# Mutating a nanobody against a putative Leptospira cyclase

A helical tryptophan marks the site studied here on a putative cyclase from Leptospira. Hydrophobic side chains, several glutamates and a loop lie around it.

Target, possibly a single domain of the protein: MSHIYLNHLLKSDTPSYANNGKLEINRTRSIKNGDTSNETELLFSNHMGTHIDAPFHFGDDGKALDEYPPDFWICEVPYTIEYFAAPEEILSLEVLFPFLEKIPKNADILILKTGFEKYRTTNLEYYCFQNPAIEPNVGLWLRKNRKLKFFGFDYISLSSRAHRNMGKESHRAFLSETLGGVSIEGDPILLIEDMKLSELGKTLNKLIVSPFLFEKADGAPVTVLAELKN

Starting nanobody (VHH): QVQLQESGGGLVQAGGSLRLSCAASGTSLKRDGAGWYRQAPGKERELVASIFIYGITLYADSVKGRFTISRDNAKNTVYLQMNSLKPEDTAVYYCAVSKIPYSLGKGDVDYWGQGTQVTVSS

All structures and effects come from comparing computer predictions, and none has been measured. Residues are numbered sequentially along each chain, without an antibody numbering scheme. Every mutation is in the nanobody, and each mutant is compared with the parent, the best design up to that point.

## Y54Q

Y54, in CDR2, rests against the target's L93 and F97, and its backbone hydrogen-bonds to target W141. Can glutamine take over?

The mutant is predicted to bind far worse. It has no reliable modelled pose, so its contacts are unknown, but a flexible amide probably covers this hydrophobic patch poorly.

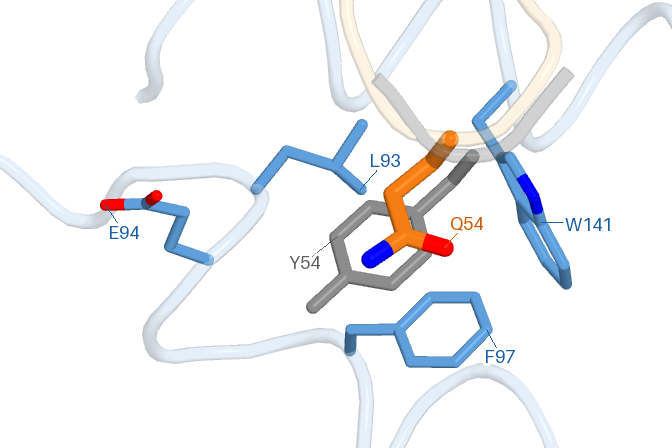
Y54Q near target L93, E94, F97 and W141, with the old side chain gray, the new one orange and target residues blue. In every panel, a dashed line is a polar contact in that particular model; the text goes by what most predictions agree on, which may be fewer bonds.

## G105R

G105, in CDR3, has no consistent contact with the target. What does arginine do here?

Predicted affinity increases, and the mutant becomes the parent. R105 forms a salt bridge with target E169 and lies against G180. These gains apparently outweigh any repulsion from the target's nearby R172.

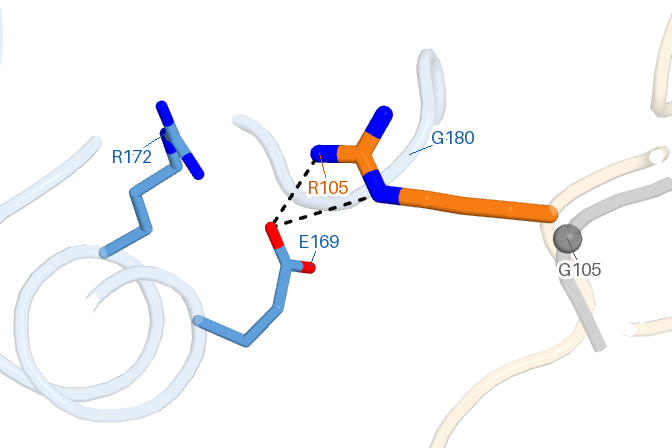
G105R beside target E169, R172 and G180.

## Y102E

Y102, in CDR3, lies against the target's E135, P136, N137 and M166. How does glutamate fare?

The predicted effect is strongly negative, and no dependable pose emerges. Losing the broad ring while placing a negative charge near target E135 is a plausible cause.

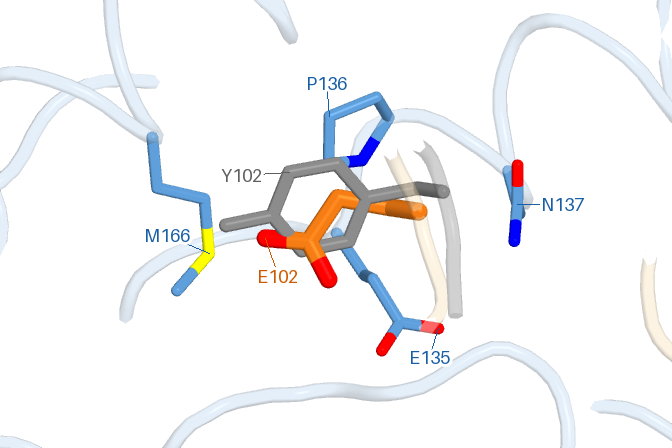
Y102E among target E135, P136, N137 and M166.

## R105Y

The parent's R105 pairs with target E169 and touches G180, close to R172. What if it becomes tyrosine?

The mutation is predicted to be deleterious. Y105 touches both E169 and G180, hydrogen-bonding to the former and to the backbone of the latter. Neutral hydrogen bonds seem not to replace the salt bridge.

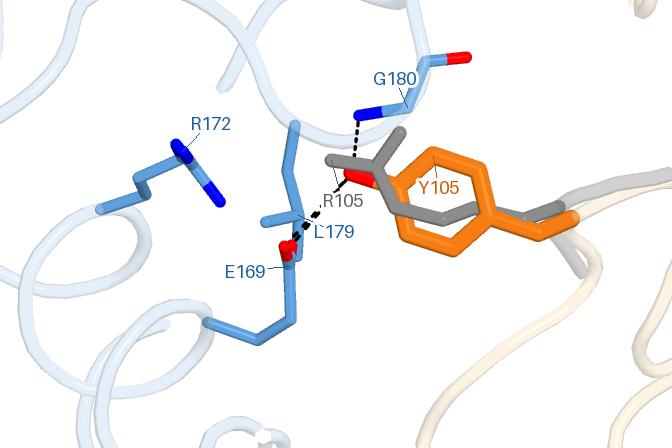
R105Y with target E169, R172, L179 and G180.

## R31K

R31, in CDR1, makes a salt bridge with target E94. Does lysine behave differently?

The swap is predicted to be neutral, and the parent stays. K31 rests against E94 and keeps the salt bridge, though the nanobody's R105 loses its contact with target G180. Either positive group appears to serve.

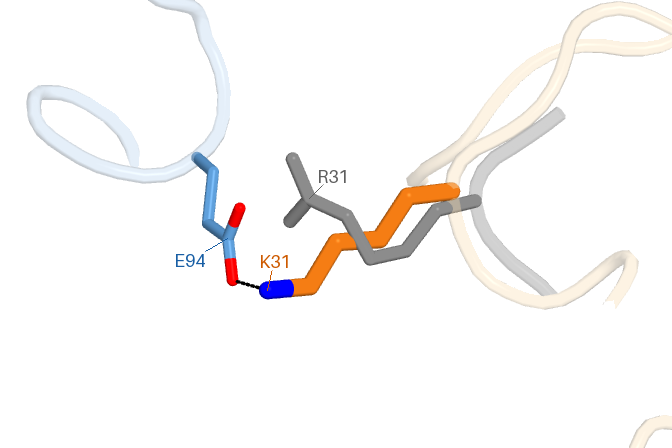
R31K next to target E94.

## P101G

The backbone of P101, in CDR3, hydrogen-bonds to target N137. What follows from putting glycine here?

Predicted affinity decreases. G101 makes the same bond, so the contacts do not explain the drop. Proline may hold the loop in a shape that flexible glycine maintains less well.

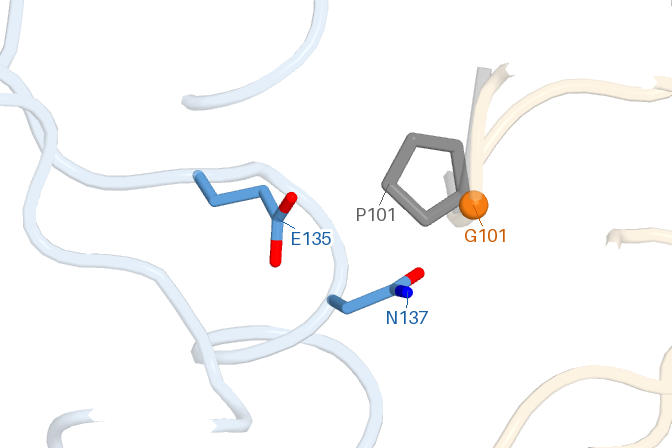
P101G near target E135 and N137.

## Y102W

Y102 covers the target's E135, P136, N137 and M166. How does the larger ring of tryptophan compare?

This mutation is predicted to be advantageous and joins G105R in the parent. W102 keeps those contacts and also reaches target E169. Taken with the glutamate result, this suggests a surface that rewards a broad aromatic side chain.

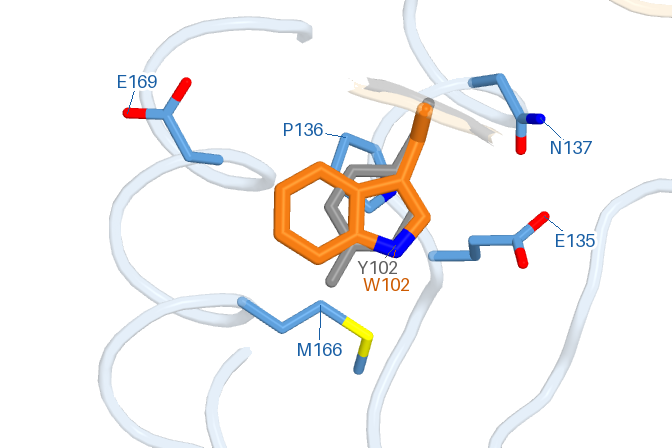
Y102W with target E135, P136, N137, M166 and E169.

## I56N

I56, in CDR2, nestles against the target's N137, L140 and W141. Is asparagine, similar in size but polar, a match for it?

The mutant is predicted to bind worse. N56 still touches L140 and W141 and hydrogen-bonds to the backbone of N137 and W141. Those bonds probably fail to repay the cost of shedding water and losing hydrophobic surface.

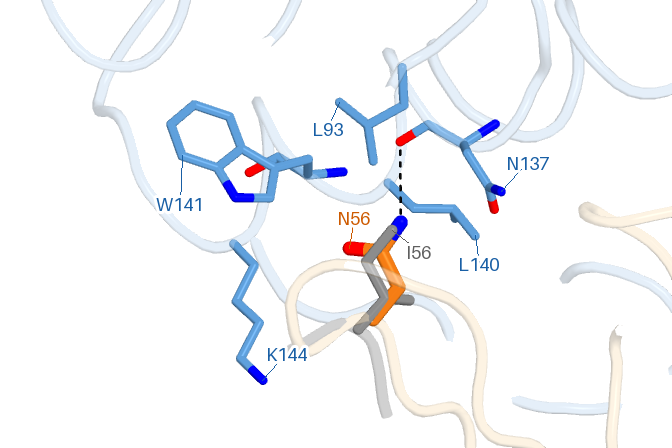
I56N amid target L93, N137, L140, W141 and K144.

## I56K

What happens when I56, with its contacts to target N137, L140 and W141, becomes lysine?

The change is predicted to be severely damaging, and the complex cannot be modelled with confidence. A long, charged side chain likely suits this hydrophobic spot badly, especially near the target's own K144.

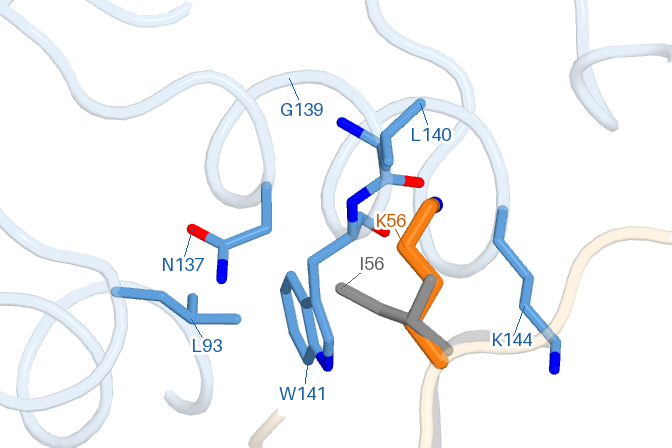
I56K overlaid on the parent's pose, with target L93, N137, G139, L140, W141 and K144.

## I53L

I53, in CDR2, only grazes the target's L93, E94 and N137 in this parent. Does changing to its isomer leucine matter?

The predicted effect is negative. L53 still brushes L93 and E94, but the nanobody's L58 loses contact with target I184. Such light contacts explain little, though isoleucine's branching near the backbone may help shape CDR2.

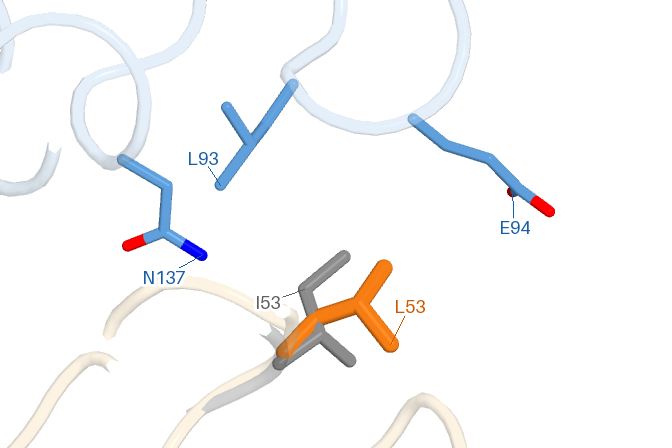
I53L near target L93, E94 and N137.

## I56Y

I56 sits against target N137, L140 and W141. What does an aromatic tyrosine do in its place?

Predicted affinity decreases sharply. Y56 touches L140, W141 and K144, but its neighbors suffer: G55 loses its backbone hydrogen bond to target K144, and L58 leaves target L140 and I184. The ring seems too bulky. Together, the substitutions here point to a compact, nonpolar side chain.

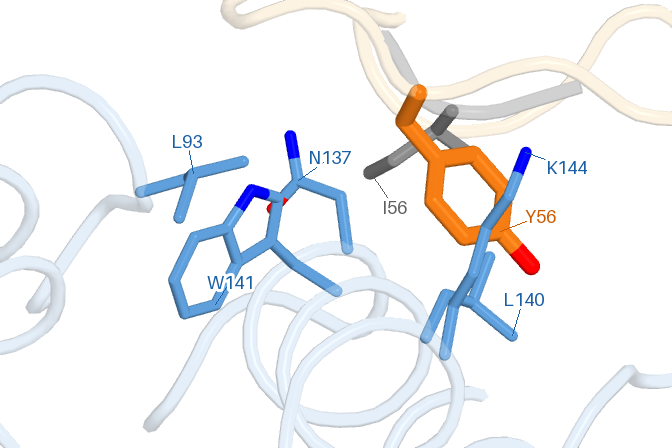
I56Y amid target L93, N137, L140, W141 and K144.

## R105Q

R105 lies along target E169 and G180, forming a salt bridge with E169 near R172. How does uncharged glutamine compare?

It is predicted to bind worse. Q105 hydrogen-bonds to E169 and touches G180, while the nanobody's L58 loses target I184. Glycine, tyrosine and glutamine all trail arginine, which suggests that the positive charge matters.

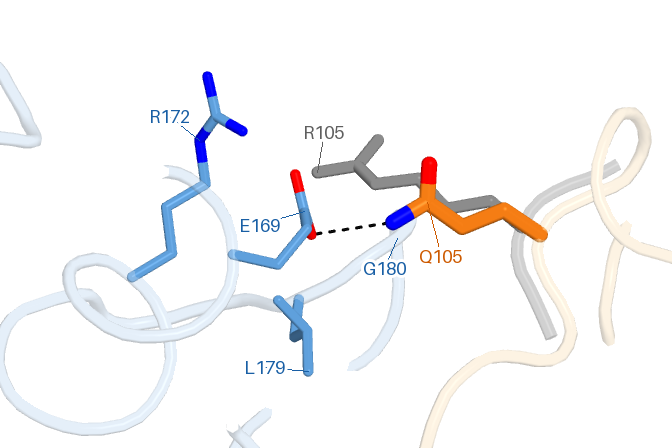
R105Q with target E169, R172, L179 and G180.

## Y54N

Y54 now touches target L93, E94 and F97, with its backbone bonded to W141. What is the effect of asparagine?

The mutation is predicted to be highly deleterious. N54 retains L93, F97 and the backbone bond, but not E94. Further along CDR2, L58 loses target L140 and I184, and Y59 loses its backbone pairing with target S183. The ring may help seat the whole loop.

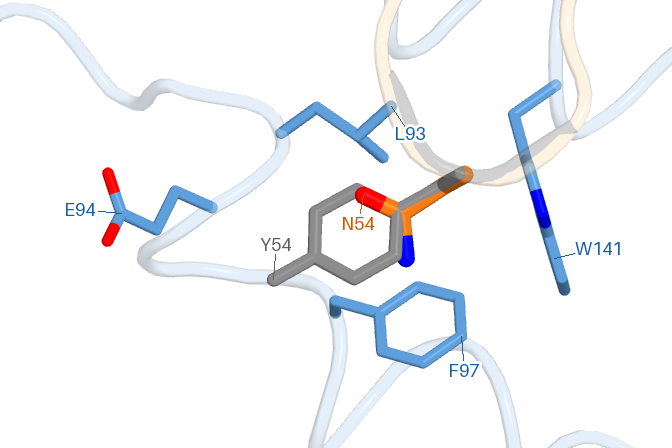
Y54N near target L93, E94, F97 and W141.

## F52Y

F52, in CDR2, makes no lasting contact with the target. Does adding a hydroxyl change anything?

The mutation is predicted to be beneficial, and the parent now carries F52Y, Y102W and G105R. Y52 just brushes target N137, while the nanobody's W102 loses its contact with that residue. These small shifts leave the gain unexplained.

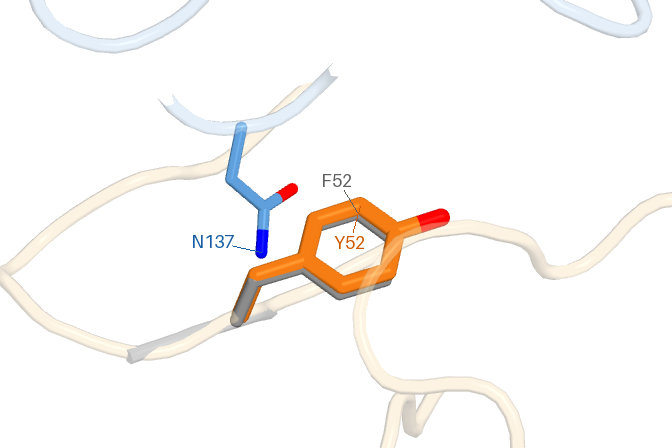
F52Y near target N137.

## A34V

A34, in CDR1, also lacks a stable contact with the target. What does the bulkier valine do?

It is predicted to be tolerated, with no clear gain, so the parent keeps alanine. V34 likewise makes no persistent contact, which probably explains the indifference.

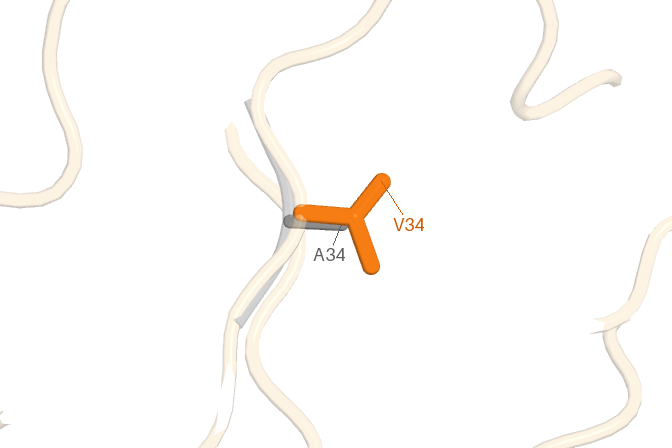
A34V, with no target residue close enough to be drawn.

## R31K alongside Y52 and W102

R31 still forms its salt bridge with target E94. How does lysine fare in the current parent?

Predicted affinity is essentially unchanged, and arginine stays. K31 again preserves the salt bridge, suggesting that the shared charge counts for more than the shape.

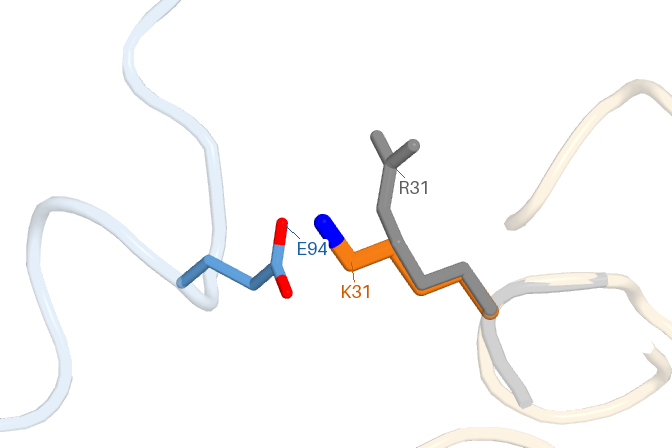
R31K next to target E94.

## Y54W

Y54 rests on the target's L93, E94 and F97. What comes of enlarging it to tryptophan?

The predicted effect is negative. W54 keeps L93 and F97 but loses E94. The drop is milder than with glutamine or asparagine, so an aromatic ring seems to help, with tyrosine's shape fitting best among those tried.

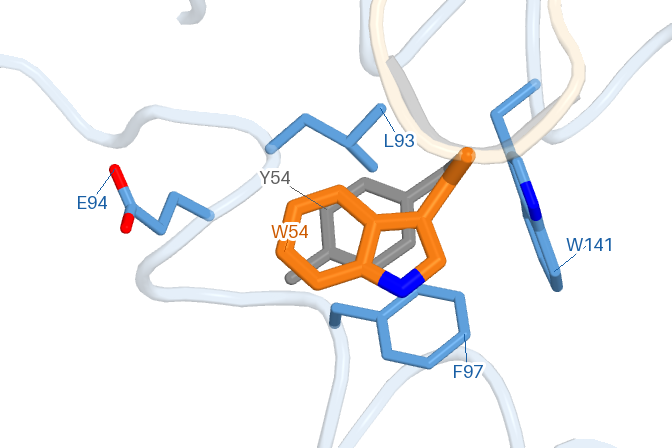
Y54W near target L93, E94, F97 and W141.

## What this target wants from a binder

The best design combines F52Y, Y102W and G105R. It has a confidently modelled interface and is predicted to bind far better than the starting nanobody.

Final sequence: QVQLQESGGGLVQAGGSLRLSCAASGTSLKRDGAGWYRQAPGKERELVASIYIYGITLYADSVKGRFTISRDNAKNTVYLQMNSLKPEDTAVYYCAVSKIPWSLRKGDVDYWGQGTQVTVSS

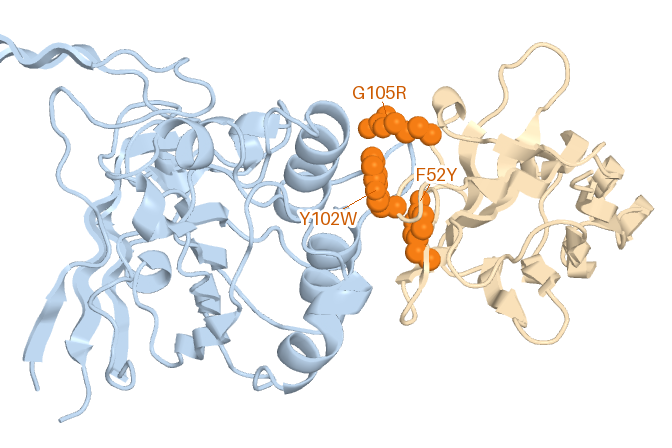
The whole final complex, with the target pale blue, the nanobody pale orange and the side chains that differ from the start as orange spheres.

In CDR2, the predictions favor tyrosine at 54 against target L93, E94 and F97, and compact, hydrophobic isoleucine at 56 against N137, L140 and W141. They also prefer isoleucine at 53 and tyrosine at 52, for less evident reasons. The nanobody's G55, L58 and Y59, with framework L47 and D61, add contacts to target L140, K144 and V182 through I184, although these positions remain untested.

In CDR3, the predictions favor proline at 101, a large aromatic at 102 over target E135, P136, M166 and E169, and arginine at 105 to pair with E169. In CDR1, either arginine or lysine at 31 suits target E94.

They disfavor amides at 54, glutamate at 102, glycine at 101, uncharged residues at 105, and polar, charged or bulky side chains at 56. Extra size is predicted to help at 102 but to hurt at 54 and 56, and new hydrogen bonds at 56 or 105 do not appear to make up for lost hydrophobic packing or a lost salt bridge.